# Side-chain choices in an antibody Fv designed against a Bifidobacterium BIG2 protein

We begin with an antibody Fv modelled against a BIG2 domain-containing protein from Bifidobacterium, or possibly one domain of it. Every contact and effect on binding here is a structure prediction model's educated guess, and none has been measured.

The target sequence: MTAVAVTAADGNTKPSVVQGATLALKATATHADETTVDVTMQATFSSKDVGVATVDGRTLTAVKAGSARITASYGGATSPDFAVTVTAPSS

The starting design: VH: EVQLVQSGAEVKKPGASVKVSCKASGYTFTNYDIHWVRQAPGQGLEWIGGIELDQGRKIYRRKFQGRVTMTADTSTSTVYMELSSLRSEDTAVYYCARTYYGAFAYWGQGTLVTVSS VL: DVQVTQSPSSLSASVGDRVTITCRSSQSLLTLSGTNVLSWYLHKPGKAPQLLIYEASNRFSGVPDRFSGSGSGTDFTLTISSLQPEDFATYYCMQHYDRKRTFGQGTKVEIK

Backbone model:
Amino acid sequence: MTAVAVTAADGNTKPSVVQGATLALKATATHADETTVDVTMQATFSSKDVGVATVDGRTLTAVKAGSARITASYGGATSPDFAVTVTAPSS
Amino acid sequence: EVQLVQSGAEVKKPGASVKVSCKASGYTFTNYDIHWVRQAPGQGLEWIGGIELDQGRKIYRRKFQGRVTMTADTSTSTVYMELSSLRSEDTAVYYCARTYYGAFAYWGQGTLVTVSS
Amino acid sequence: DVQVTQSPSSLSASVGDRVTITCRSSQSLLTLSGTNVLSWYLHKPGKAPQLLIYEASNRFSGVPDRFSGSGSGTDFTLTISSLQPEDFATYYCMQHYDRKRTFGQGTKVEIK
């Protein structure tokens, strides 16, 4: 079976998002032979920290400053936590 | 601004090794991957491999497997590519590049490596 | 490994001409997410390559709008709508379907 990983759509592995902004997510499945497949449209994204960031489909919305843990599930596998930092608006 | 600054030109003999550095600035170093691409005189661009800096995973083109090692030092925001058992056909300009949507959006200035008897 | 092949290997054109370069992949570059993992680069002697187009059709920041990319699956095209003197260069496509990369052999564009 494969492993699943989450990044920002542009490839950023530790993005910061200003409160109120959104972030496009990407999920990648990796097979035992190390080949990879973009499964963003097939994966189910979830936030473990909905008070900090929420997910609708494959779009994250930053809610409140803090750190949010995002996962994706595909083909019976669930990704490790993907950390997104939500920052307060700068003055 | 994103910048990748590479070490200077090298002259090597066949059989030696070379280690080229690529220092990144203007972004959080571990957030994006860095790859190496070379161009030999009169030839096209050739991908060598890359390092996924979040987890330290390396991916090498099969042709270079066993001769190339890519490493990173997060404290200095620097990646290294070491190529061993050099041959004359390894004479090339070597580039590091940072990804953006999987494409190579930001490039170092290039490092000429000359392998001659 | 996935191979990409460019056509033509070289061409000559005048300033103002519309130029097209094709890139054909040995397998589909269309992901399950509906994106094509194909990018286009410009390379001039003595300079680092420059990204023009990512995901087959998206212009990178600062790239003039005379450059456009199209195609999906196995067949892709880079179009320069009105060739300028600074567009003399060699152009490359690159695929990254499986995190491994393959460049096309290059297309040299010479201005008459």

Numbering runs sequentially along each chain, and binder residues carry a VH or VL label. VH sits on the target loop from Ala9 to Lys14, using Thr30, Asn31 and Tyr32 of CDR-H1, Asp54 of CDR-H2, and Tyr100 and Tyr101 of CDR-H3. VL lays CDR-L1 and CDR-L3 along target Thr35 to Gln42, where a strand leads into a short helix.

We compare each mutant with the parent, meaning the best design up to that point.

## 1. VL L32W

With VL L32W, predicted binding is sharply reduced. In the parent, this CDR-L1 leucine rests against target Val37 and Gln42, and its backbone hydrogen-bonds to Gln42. With tryptophan, the model cannot place the Fv reliably. The large indole may simply not fit beside the helix, and we keep leucine.

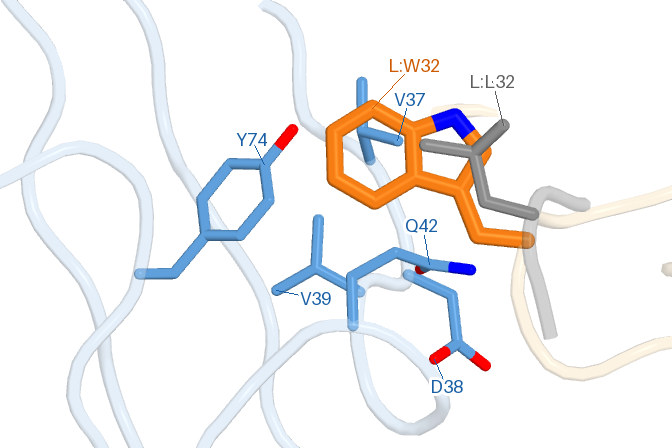
VL L32W laid onto the parent's pose, with the old side chain gray, the new one orange, and target residues including Val37 and Gln42 blue. In every panel, a dashed line is a polar contact in that particular model; the text goes by what most predictions agree on, which may be fewer bonds.

## 2. VL D98S

The predicted effect of VL D98S is positive, and this mutant becomes the parent. The CDR-L3 aspartate lies against target Thr35 and hydrogen-bonds to the side chain and backbone of Thr36, whereas serine only grazes these residues. The contacts therefore do not explain the gain. Shedding a negative charge near an acidic stretch of the target is one possibility.

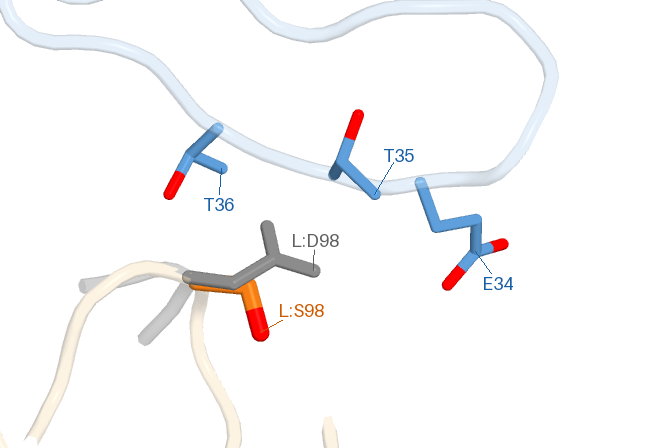
VL D98S beside target Glu34, Thr35 and Thr36.

## 3. VL S33I

VL S33I is predicted to be very harmful. This CDR-L1 serine nestles against target Asp38 and Met41, hydrogen-bonding to the Asp38 side chain and the backbone of Asp38, Thr40 and Met41. Isoleucine has no hydroxyl to offer the start of the helix, and it adds branched bulk, which may be why no dependable complex emerges. Serine stays.

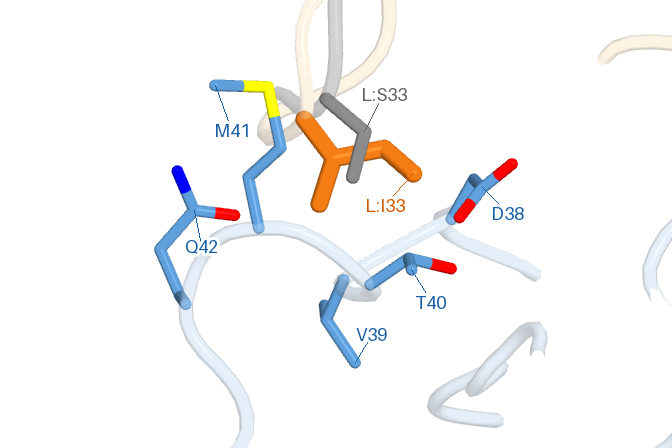
VL S33I with the target stretch from Asp38 to Gln42.

## 4. VL T31Y

Predicted affinity is much lower for VL T31Y. The parent's compact CDR-L1 threonine sits against target Asp38, while the mutant's position on the target is uncertain. A long aromatic side chain probably crowds this close approach, so we keep threonine.

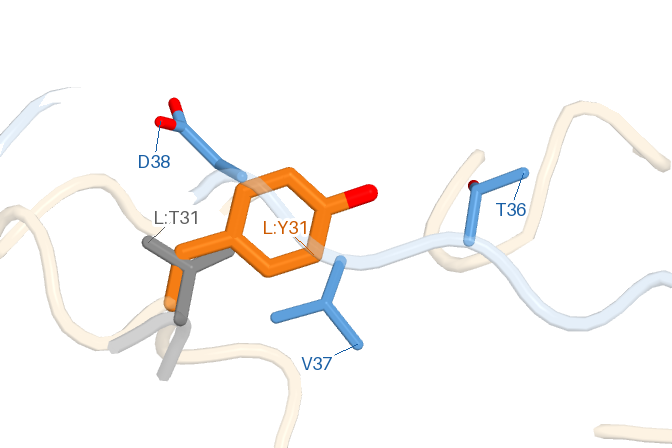
VL T31Y near target Thr36, Val37 and Asp38.

## 5. VH N31H

By the model, VH N31H is far less likely to bind. This CDR-H1 asparagine hydrogen-bonds to target Asn12 and the backbone of Lys14, while its own backbone bonds to Thr13. Histidine yields no trustworthy arrangement. Although it is polar, its ring presumably cannot reproduce the geometry of the amide. The parent stands.

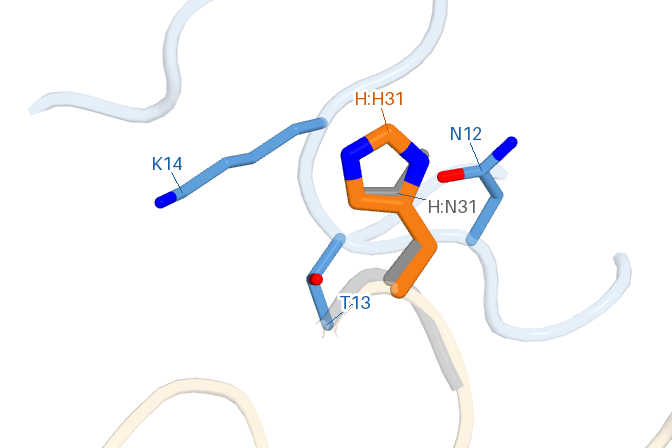
VH N31H beside target Asn12, Thr13 and Lys14.

## 6. VL T31H

VL T31H has a strongly negative predicted effect and is set aside. Where threonine leans on target Asp38, histidine leaves the model without a settled placement. Histidine is smaller than tyrosine, yet both rings fare badly, suggesting that this spot suits a short side chain.

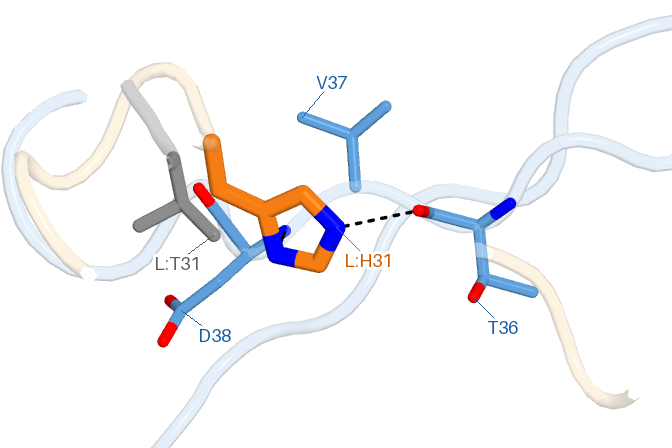
VL T31H with target Thr36, Val37 and Asp38.

## 7. VH N31D

Predicted binding is greatly reduced by VH N31D. The parent's hydrogen bonds along target Asn12 to Lys14 give way to an interface too uncertain to read. Aspartate has nearly the shape of asparagine, but it is charged and its side chain cannot donate a hydrogen bond. Shape alone seems insufficient, and asparagine remains.

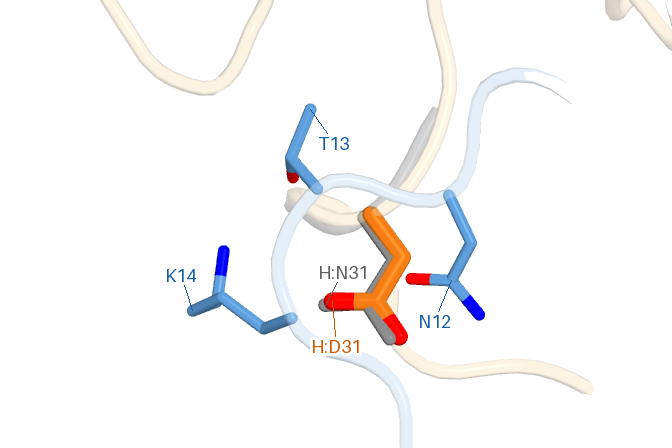
VH N31D at the target segment from Asn12 to Lys14.

## 8. VL S33L

For VL S33L, predicted affinity is far lower, so the parent is unchanged. Leucine cannot make the serine hydroxyl's bonds around target Asp38, Thr40 and Met41, and the model finds no convincing fit. It branches farther from the backbone than isoleucine does, so the shared problem is probably greasy bulk in a small polar site.

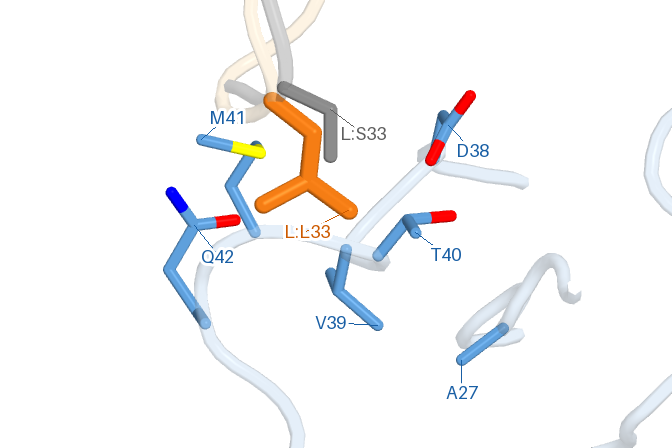
VL S33L laid onto the parent's pose, near target Ala27 and Asp38 to Gln42.

## 9. VH Y101D

The replacement VH Y101D is predicted to do severe harm. This CDR-H3 tyrosine covers target Ala9 and Asp10 and shares a main-chain hydrogen bond with Asp10. The mutant has no reliable docking geometry. Aspartate removes the ring's surface and would bring negative charge toward Asp10, and either could be responsible. We keep tyrosine.

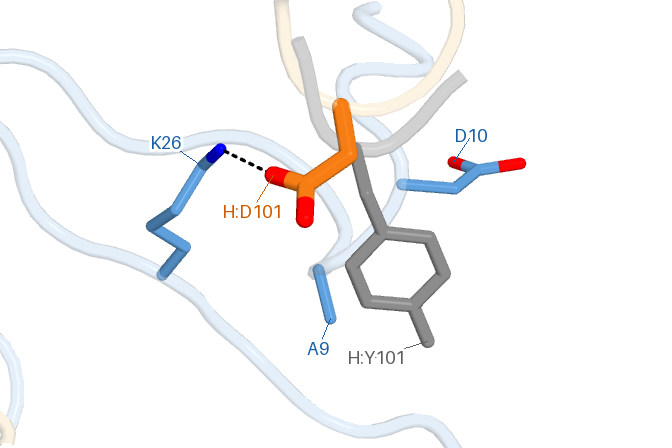
VH Y101D with target Ala9, Asp10 and Lys26.

## 10. VH G102D

Predicted binding improves with VH G102D, which we carry forward. The CDR-H3 glycine has no consistent target contact, but aspartate forms a salt bridge with Lys26 on a target strand. That pairing apparently outweighs the loss of the hydrogen bond from VH Asn31 to the target Lys14 backbone. Notice how local this is: aspartate has opposite effects at neighbouring positions.

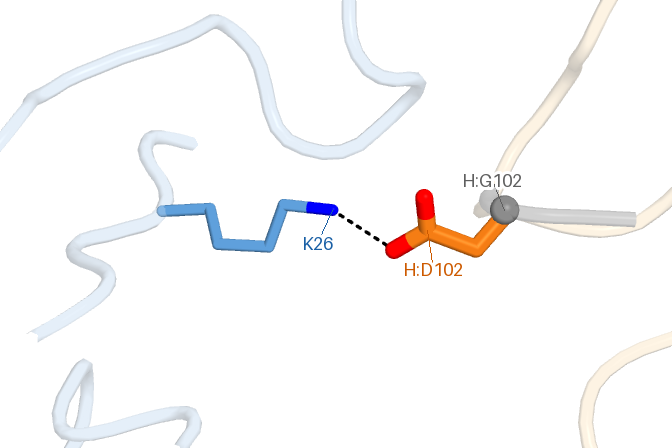
VH G102D and target Lys26.

## 11. VH Y100H

VH Y100H lowers predicted affinity. The parent's CDR-H3 tyrosine presses against target Asp10, which histidine scarcely reaches. The smaller ring likely covers too little of the loop, and tyrosine stays.

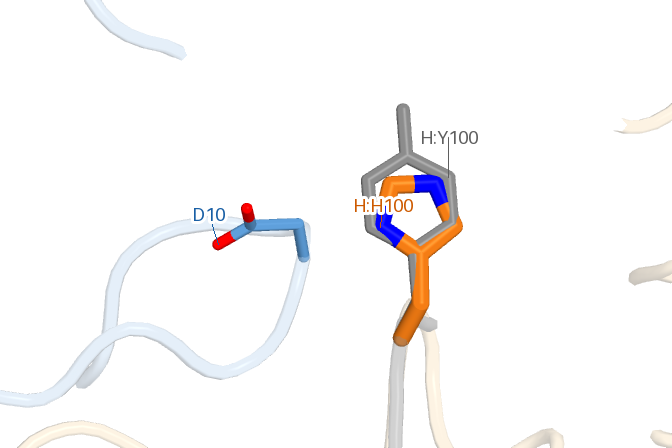
VH Y100H next to target Asp10.

## 12. VH N31L

The predicted effect of VH N31L is strongly negative. In the current parent, asparagine still bonds to target Asn12 and, through its backbone, to Thr13. With leucine, the model cannot settle on a complex. A ring, an acid and a hydrophobe have now all fared badly here, which points to a need for the amide we retain.

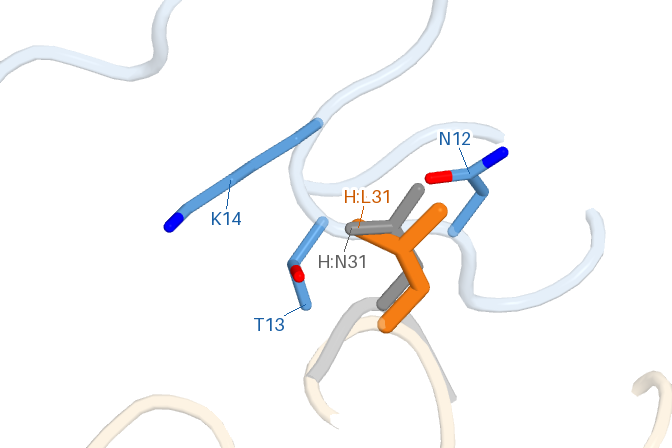
VH N31L alongside target Asn12, Thr13 and Lys14.

## 13. VH T28S

VH T28S is predicted to be helpful and joins the parent. Neither threonine nor serine makes a lasting target contact from this CDR-H1 position, so the contacts offer no explanation. An indirect effect on the loop's shape is conceivable.

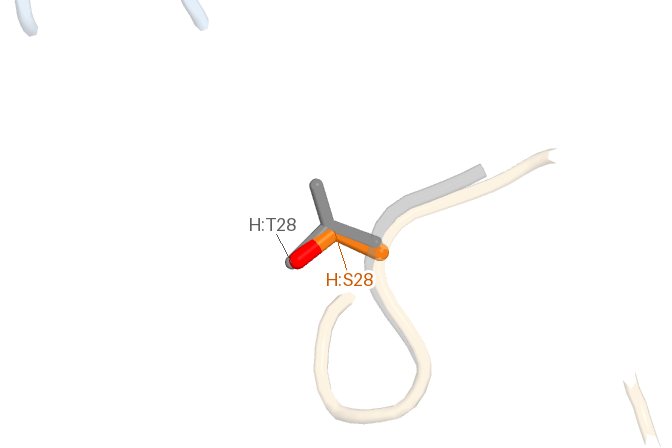
VH T28S, with no target residue close enough to be drawn.

## 14. VH D54Q

The VH D54Q mutant is less likely to bind, by the model. The CDR-H2 aspartate touches target Thr13 and forms a salt bridge with Lys14. Neutral glutamine preserves the Thr13 contact but loses the charge pair, the probable source of the penalty. We keep aspartate.

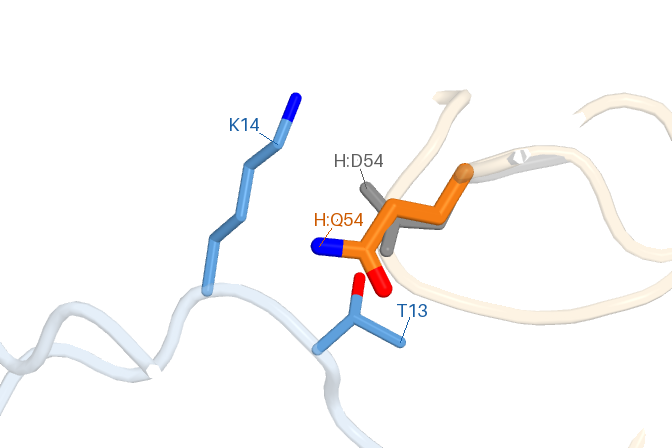
VH D54Q with target Thr13 and Lys14.

## 15. VL S33I

Made in the current parent, VL S33I again reduces predicted binding drastically. Serine hydrogen-bonds to target Asp38 and the backbone of Thr40 and Met41, while isoleucine leaves the placement unresolved. The intervening VH gains apparently cannot compensate, and serine remains.

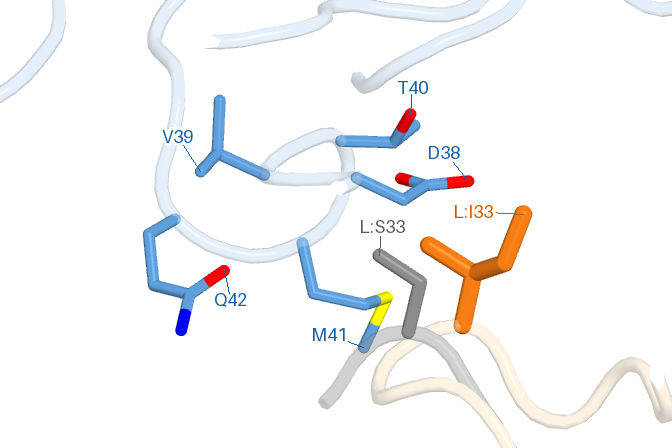
VL S33I near target Asp38, Thr40 and Met41.

## 16. VL R99N

Predicted affinity is higher with VL R99N, giving us a new parent. The CDR-L3 arginine merely rests on target Thr36. Asparagine keeps that contact, hydrogen-bonds to the backbone of target Glu34, and bonds to Thr36 through its own backbone. A short amide seems better matched to this strand than a long, flexible cation.

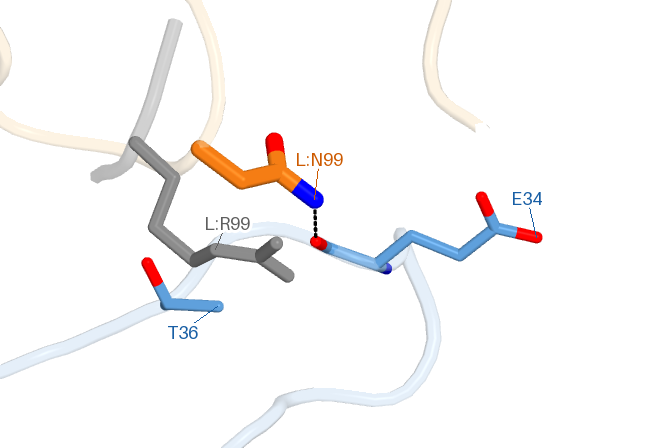
VL R99N beside target Glu34 and Thr36.

## 17. VL T35I

VL T35I has a negative predicted effect and is not kept. Threonine and isoleucine both only brush target Asp38 from this CDR-L1 position. Elsewhere, however, VL Ser98 loses a hydrogen bond to the target Thr36 backbone that it makes in the current parent. The cost may therefore be indirect, through a shift in CDR-L3.

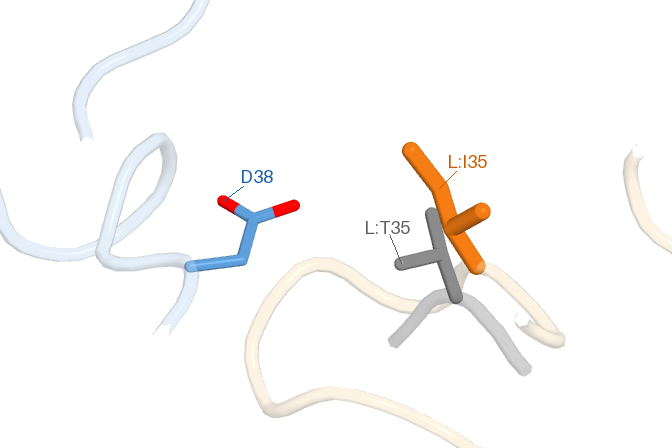
VL T35I and target Asp38.

## What this target wants from a binder

The best design in the series is mutant 16, which carries VH T28S+G102D and VL D98S+R99N. Its predicted binding is much improved over the start, and the model is confident in its interface.

Its sequence: VH: EVQLVQSGAEVKKPGASVKVSCKASGYSFTNYDIHWVRQAPGQGLEWIGGIELDQGRKIYRRKFQGRVTMTADTSTSTVYMELSSLRSEDTAVYYCARTYYDAFAYWGQGTLVTVSS VL: DVQVTQSPSSLSASVGDRVTITCRSSQSLLTLSGTNVLSWYLHKPGKAPQLLIYEASNRFSGVPDRFSGSGSGTDFTLTISSLQPEDFATYYCMQHYSNKRTFGQGTKVEIK

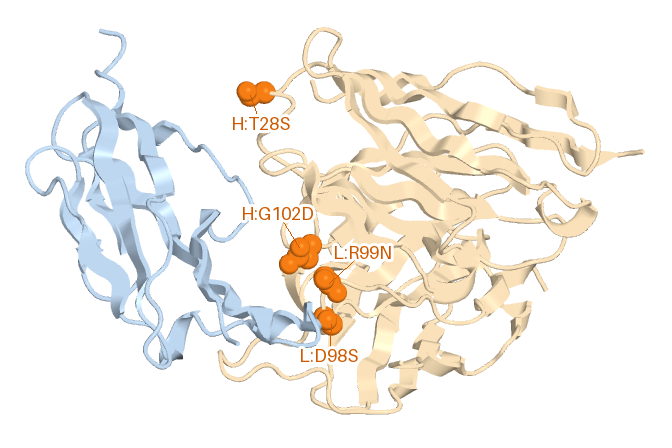
The whole final complex, with the target pale blue, the binder pale orange, and the side chains that differ from the start as orange spheres.

Along the target's Ala9 to Lys14 loop, the predictions favor the amide of VH Asn31 and the broad rings of VH Tyr100 and Tyr101. VH Thr30 and Tyr32 also hydrogen-bond to this loop, though no mutant tests them. Acids are favored where they meet a lysine: VH Asp54 with target Lys14, and VH Asp102 with target Lys26. VH Ser28 is preferred for reasons the contacts do not reveal.

Along target Glu34 to Gln42, the predictions mostly favor short polar side chains. VL Thr31 sits against Asp38, VL Ser33 bonds to the start of the helix, and VL Ser98 and Asn99 bond to the strand's backbone. Nearby, leucine is preferred to tryptophan at VL 32, and threonine to isoleucine at VL 35.

By the model, the things to avoid are rings at VL 31 and 32, hydrophobic side chains at VL 33, giving up the amide at VH 31 or the charge at VH 54, and trading the CDR-H3 tyrosines for a smaller ring at VH 100 or an acid at VH 101.